# Side-chain swaps in a nanobody against an NTF2 family protein

The site on this nuclear transport factor 2 (NTF2) family protein posed a mixed chemical problem. Aromatic and aliphatic groups lay among charged, mostly acidic side chains, so a binder had to cover nonpolar surface without stranding charges away from water.

Target: MTAQATDRDAILRVAQDYVEGMLFADESRLRSAFHPQCRIIGHFRGELEWLSLDDFVGALLDAGPALAEGGTPVWDVQALDITGDAASLKVVDDYAEMRFTDYLSLLKIGGRWSIINKLYYLHD

Starting nanobody: EVQLVESGGGLVQPGRSLTLSCAASGFTVEDFLMGWYRQAPGKQRELVAAILGKHTRYADSVKGRFTISRDNAKNSIYLQMNSLRPEDTALYYCAAKRFLGPRYYWGQGTQVTVSS

Here is the predicted structure of the unmutated complex.
């Protein structure tokens, strides 16, 4: 296993924790995927959102799980580019019958990959 | 300005049904996390039902008896309450927030009283 293959697997596990944490309203998985100082940025139904992690987690917990027990998460990795301790990951995911494209910036800090920024686009 | 106006409350006997309505203005209900909350005297306000897109959520105490729905043409949400019980007695509030926004908007509430 090359160093980059190991980093790829770790980044994909972080992405899984993000997507499944979001779909099942799992606070601990969400917080394990994101850096505490991250921002979540995009337009939701025409309104600019520029959220802290606490606001993003709070919103997902308020809505509750978006996927029924036994349901299958729908998401797909579109691109992953790793340079040293920095990475850019593009995923498409479905949440509550809405489709998002996420541009995730990740950083390896103390041997651990975390999402430091989510820039999203909500598809019609 | 955002406004939520509830209607449909009243006094009913146990086992009967009521439909609550909430008419919204100042935003599109389809774009928001919409919900019904209730508060009984001396209790904290609690979630009854919520709707985001086509996804719905219910408190365990009302599952199978209550149904939330949305009518986009009327910019309204509804709560169909069947098999009402005395413990459903409460002031019922319509609530709205942008899904990712922090602020809830609240109606003034409509009273539901279930009594013999």
């Amino acid at each position: 296993m090359t160093a980059q293959a190991t980093d790829r697997d770790a980044i994909l596990r972080v992405a899984q924790d993000y997507v499944e944490g979001m779909l099942f309203a799992d606070e601990s998985r969400l917080r394990s995927a994101f850096h505490p100082q991250c921002r979540i940025i995009g337009h939701f139904r025409g309104e600019l959102e520029w959220l802290s992690l606490d606001d993003f987690v709070g919103a997902l917990l308020d809505a509750g799980p978006a996927l029924a027990e036994g349901g299958t998460p729908v998401w797909d990795v579109q691109a992953l580019d790793i340079t040293g301790d920095a990475a850019s990951l593009k995923v498409v995911d479905d949440y509550a019958e809405m489709r998002f494209t996420d541009y995730l910036s990740l950083l390896k800090i103390g041997g651990r990959w975390s999402i430091i920024n989510k820039l999203y686009y909500l598809h019609d | 300005e955002v406004q939520l106006v509830e209607s449909g409350g009243g006094l009913v006997q146990p086992g009967r049904s009521l439909t609550l309505s909430c008419a919204a203005s100042g935003f599109t209900v389809e774009d928001f996390l919409m919900g019904w909350y209730r508060q009984a005297p001396g209790k904290q306000r609690e979630l009854v039902a919520a709707i985001l897109g086509k996804h719905t959520r219910y408190a365990d105490s009302v599952k199978g008896r209550f149904t939330i729905s949305r009518d986009n043409a009327k910019n309204s949400i509804y709560l169909q309450m069947n098999s009402l019980r005395p413990e459903d007695t409460a002031l019922y509030y319509c609530a709205a927030k942008r899904f990712l926004g922090p602020r809830y908007y609240w109606g003034q509430g409509t009273q539901v009283t279930v009594s013999s």

Nothing was measured experimentally; all structures and binding effects were computational predictions. Numbering ran sequentially along each chain, without an antibody scheme. Each mutant was built on and compared with the best design so far, called the reference.

## R57Y

Swapped into the reference, R57Y did not appreciably alter predicted binding. The CDR2 arginine had hydrogen-bonded to the backbone of target D62 and rested on G64. Tyrosine lost that bond but covered target G64 and P65, while binder D31 lost its packing against target R45. The swap was not kept.

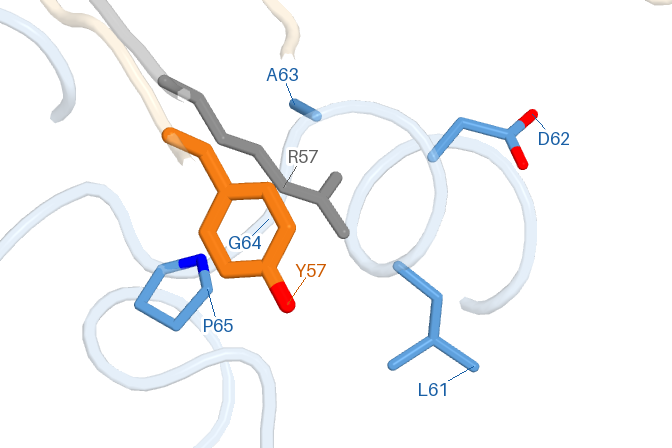
R57Y near target D62, G64 and P65, with the old side chain gray, the new one orange and target residues blue. Throughout, dashed lines are the polar contacts of just the one model drawn; the description keeps to bonds found in a majority of the models.

## K54R and H55N

In a word, the predicted effect of K54R with H55N was neutral. In CDR2, R54 added a salt bridge to target E97. N55 gave up histidine's contacts with target A66 and the P65 backbone, meeting A96 instead. Gains and losses may have cancelled, and the reference stood.

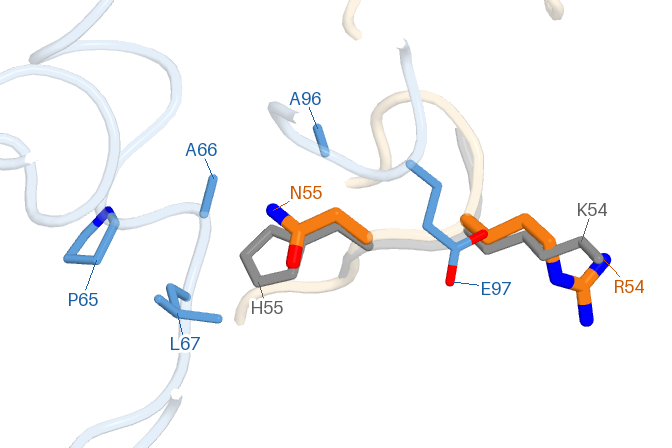
K54R and H55N near target P65, A66, A96 and E97.

## L52V

The L52V mutant was predicted to underperform the reference. In CDR2, L52 had only grazed target A63, Y95, A96 and M98. The shorter valine may have fallen short of this patch, but no reliable pose showed the cause.

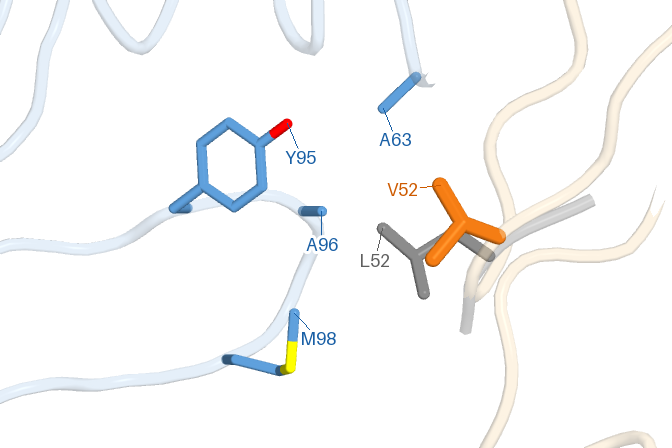
L52V beside target A63, Y95, A96 and M98.

## L52Y and H55Y

With L52Y and H55Y, predicted binding weakened. The complex could not be modelled confidently. Two bulky rings may have crowded CDR2, or losing histidine's hydrogen bond to the target P65 backbone may have mattered.

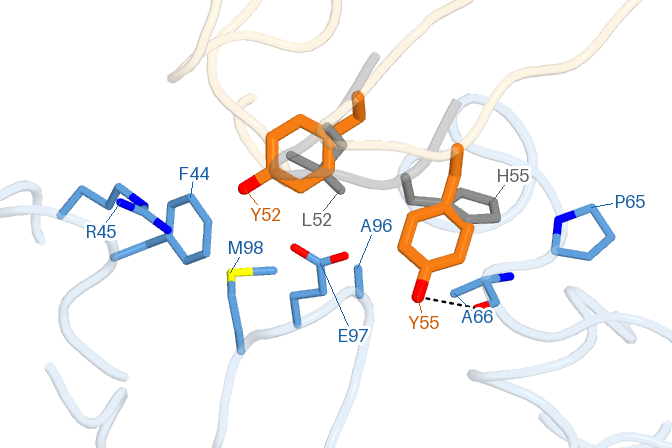
L52Y and H55Y near target P65, A66, A96 and M98.

## D31E and F99M

For the mutant carrying D31E and F99M, computed binding was far weaker than that of the reference. D31 in CDR1 had formed a salt bridge with target R45, and F99 in CDR3 had nestled among target F44, L60, A63 and Y95. Flexible methionine plausibly filled that space less well, but the pose was uncertain and neither swap was isolated.

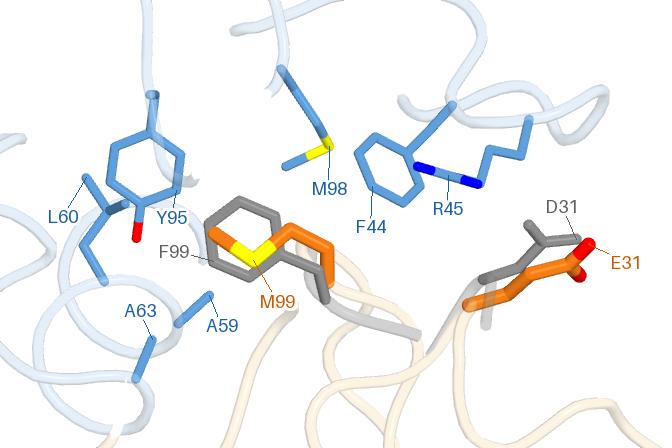
D31E and F99M with target F44, R45, L60, A63 and Y95.

## Y104N

Introduced into the reference, Y104N impaired predicted binding. This CDR3 tyrosine had merely brushed target D62, and the mutant gave no dependable pose, so contacts did not explain the loss.

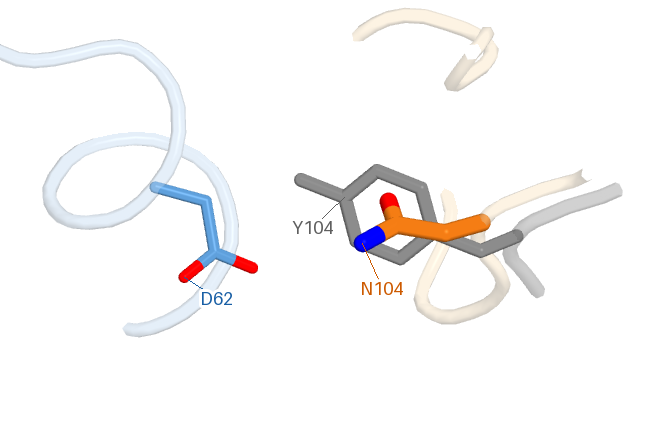
Y104N beside target D62.

## L100F and Y104R

The computed verdict on L100F with Y104R was far better. In CDR3, F100 kept leucine's contacts with target F44, E49 and L51, left Y120, and reached the helix residues F56 and A59. R104 formed a salt bridge with target D62. Elsewhere, binder H55 gained a hydrogen bond to target E97, while binder L33 and R57 lost their packing and hydrogen bond, respectively, with target D62. Fuller nonpolar packing and charge pairing could both have helped. This mutant became the reference.

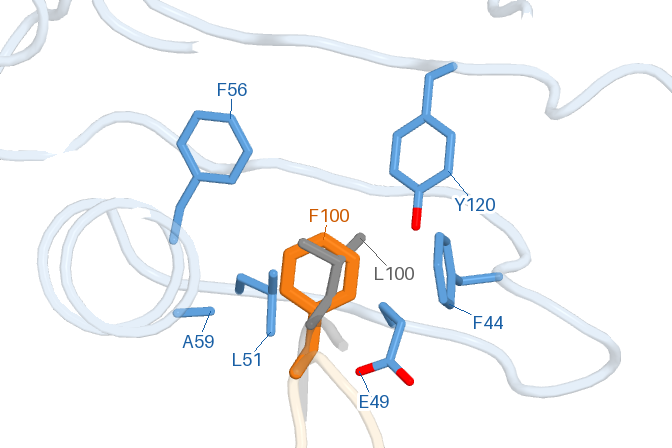
L100F among target F44, E49, L51, F56 and A59.

## G101S

On assessment, G101S outperformed the reference in predicted binding and was carried forward. Neither residue made lasting contact with the target. Serine may have restrained the CDR3 backbone, although the contacts offered no explanation.

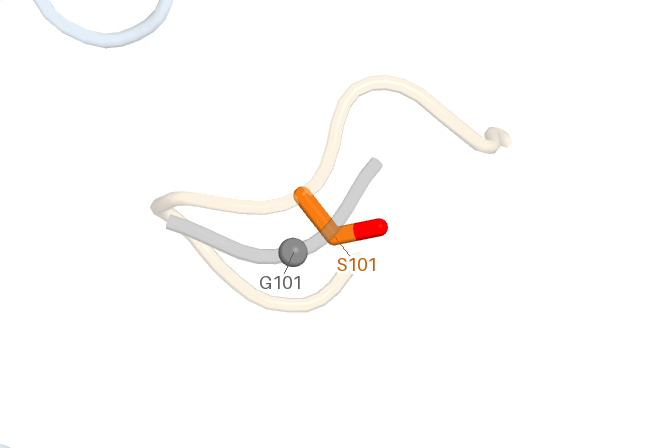
G101S, with no target residue close enough to be drawn.

## L33F and F99R

With L33F and F99R, modelled binding weakened sharply, and no reliable pose emerged. L33 in CDR1 had only skimmed target D62, whereas binder F99 had lain against target F44, A59, L60, A63 and Y95. Burying a charge among those residues would probably have been costly.

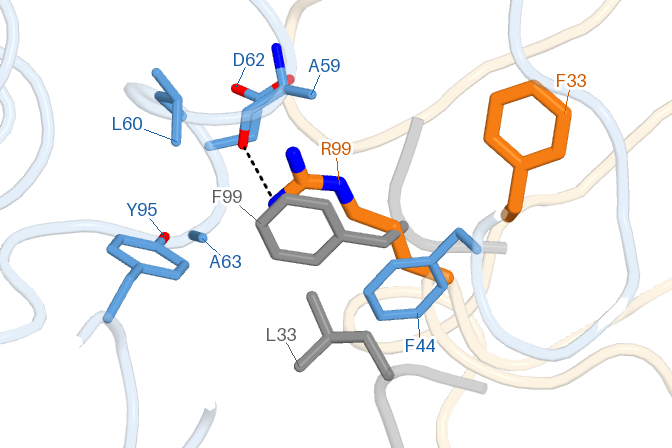
L33F and F99R near target F44, L60, D62 and Y95.

## H55T and F99H

Predicted binding of the H55T and F99H mutant was far weaker than the reference's, and its pose was unresolved. Binder H55 had covered target A66, A96 and E97, which threonine might not have spanned. At binder position 99, a smaller, polar ring probably suited the nonpolar surroundings poorly.

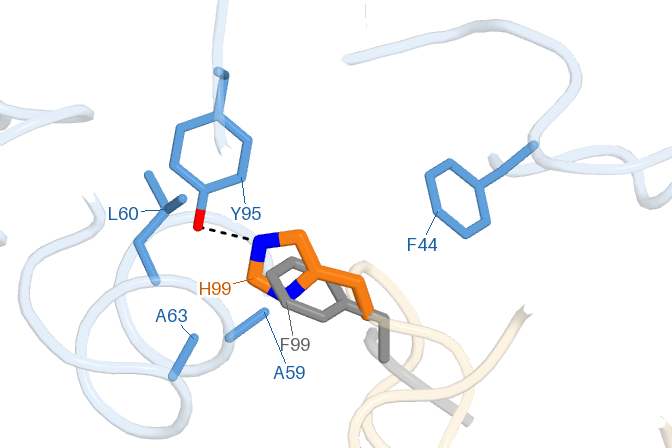
F99H among target F44, A59, L60, A63 and Y95.

## E30R and F99R

Swapped into the reference, E30R and F99R severely impaired predicted binding, leaving no trustworthy pose. E30 in CDR1 had lightly touched target R45, so arginine there risked repulsion. The loss of binder F99, shared by every large decline so far, was the likelier cause.

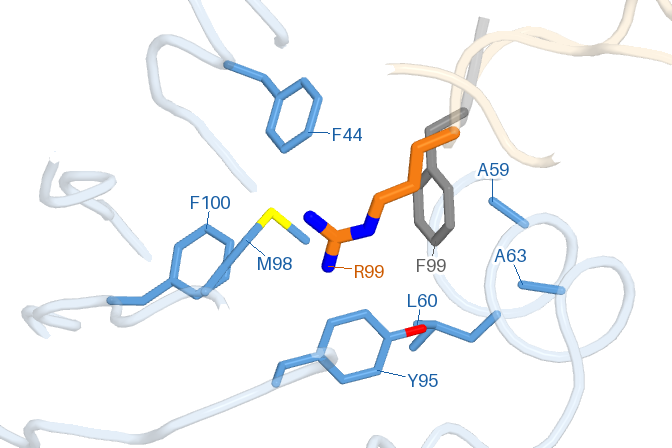
F99R among target F44, L60, A63 and Y95.

## L52Y and H55K

In short, the prediction for L52Y with H55K was far worse. Binder Y52 leaned on target M98, while binder K55 hydrogen-bonded to the target backbone at A63 and G64 and lay along P65 and A66. Binder L33 and R57 also regained their hold on target D62. These gains left the decline unexplained, although every mutant replacing L52 had fared poorly.

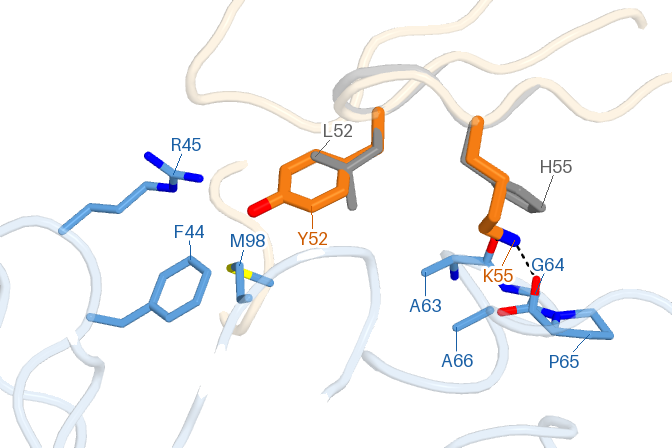
L52Y and H55K near target A63, G64 and M98, with the old binder laid onto the new pose.

## F99M and F100L

The mutant combining F99M and F100L was computed to underperform the reference by a wide margin. It could not be placed with confidence. Both CDR3 rings had bordered target F44, and removing them together probably dismantled the nonpolar core of the interface.

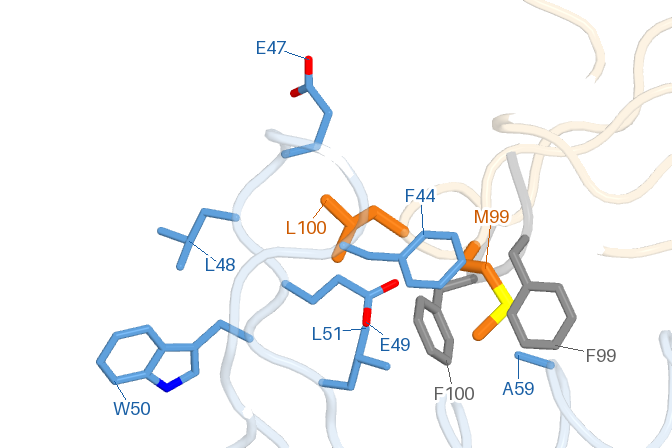
F99M and F100L near target F44, E49, L51 and A59.

## L33F and G53Y

With L33F and G53Y, predicted binding improved. Binder F33 settled against target A63. In CDR2, where glycine had scarcely reached target R45, Y53 packed against both R45 and M98, and binder L52 also closed onto M98. The rings may have extended the buried surface, though their shares were not separable. This mutant became the reference, and its tolerance of L33F pointed to F99R as the problem in their earlier pairing.

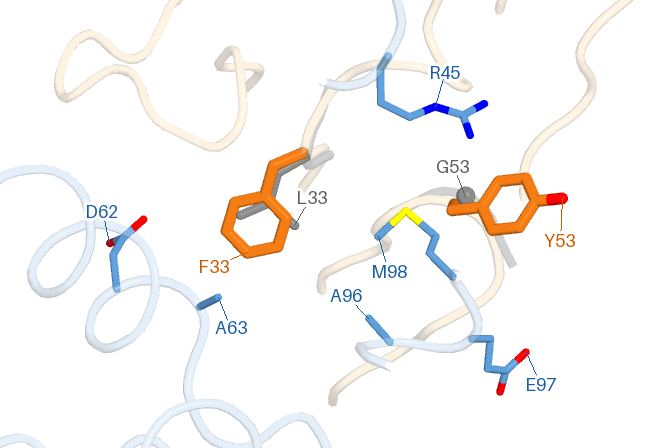
L33F and G53Y near target R45, D62, A63 and M98.

## F100I

For F100I, expected binding was far weaker than that of the reference. Isoleucine retained target E49 and L51 but lost F44, F56 and A59, suggesting that it was too short to bridge strands and helix. A restored hydrogen bond from binder R57 to the target D62 backbone did not compensate.

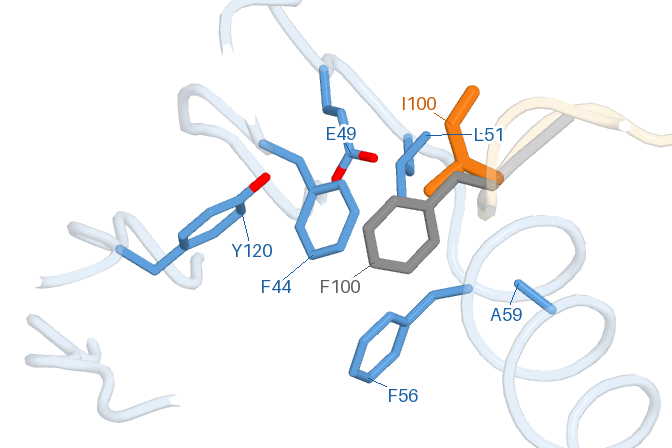
F100I among target F44, E49, L51, F56 and A59.

## F100L

Placed in the reference, F100L greatly impaired predicted binding. Leucine held target F44, E49 and L51 but missed F56 and A59, and binder F99 lost target L60. Binder F33, H55 and R57 gained contacts at target D62 or P65 without rescuing it. This single reversion showed that the ring at binder position 100 mattered in its own right.

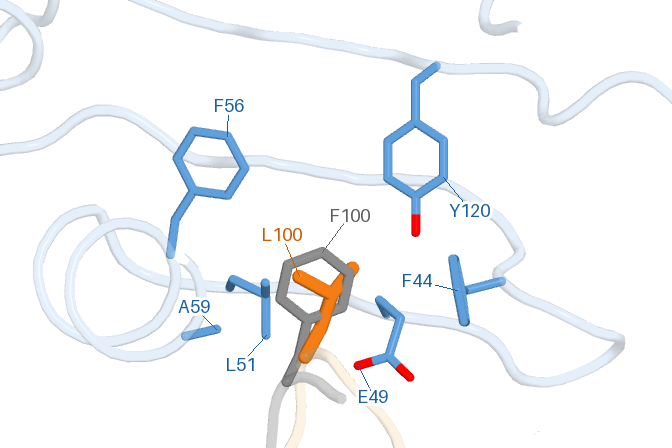
F100L among target F44, E49, L51, F56 and A59.

## H55L and F100W

Summed up in a word, the prediction for H55L with F100W was worse. Binder L55 touched target A66 and A96, as histidine had, and W100 kept all of phenylalanine's partners while adding target L60. Contacts did not account for the loss; either excess bulk or the removal of histidine's polar ring could have contributed.

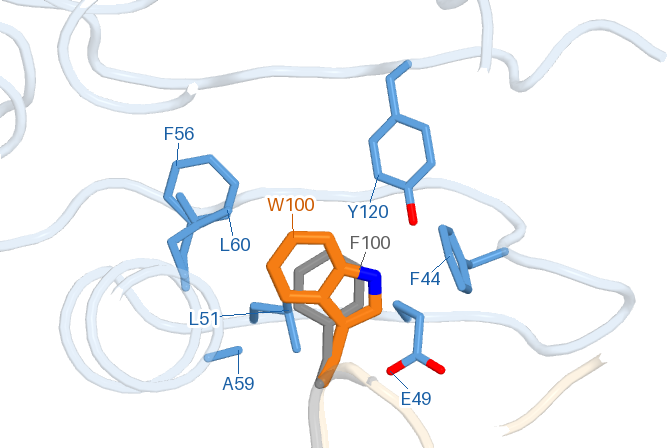
F100W among target F44, L51, F56, A59 and L60.

## The final design

The best design carried L33F, G53Y, L100F, G101S and Y104R. It was predicted to bind far better than the starting nanobody, and its interface was modelled with confidence.

Final nanobody: EVQLVESGGGLVQPGRSLTLSCAASGFTVEDFFMGWYRQAPGKQRELVAAILYKHTRYADSVKGRFTISRDNAKNSIYLQMNSLRPEDTALYYCAAKRFFSPRRYWGQGTQVTVSS

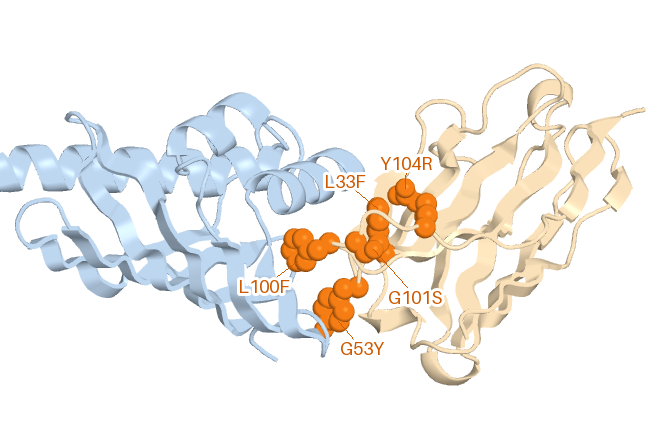
The final complex, with the target pale blue, the binder pale orange and side chains that differ from the start as orange spheres.

## What the predictions favored

The predictions favored phenylalanines at binder positions 99 and 100, both against target F44, with the first reaching L60 and Y95 and the second L51 and F56. Around this core, charges were paired: binder K97 and R104 with target D62, binder R98 with target E47, and binder D31 with target R45. Also favored in the binder were leucine at 52, serine at 101, and the combination of F33 and Y53, which covered target A63, R45 and M98.

The swaps to avoid were leucine or isoleucine at binder position 100 and valine at 52. Methionine, histidine or arginine at 99, tyrosine at 52 and tryptophan at 100 also looked unfavorable, though each was tested only alongside another swap. Extra hydrogen bonds to the target backbone did not make up for lost aromatic packing in the core.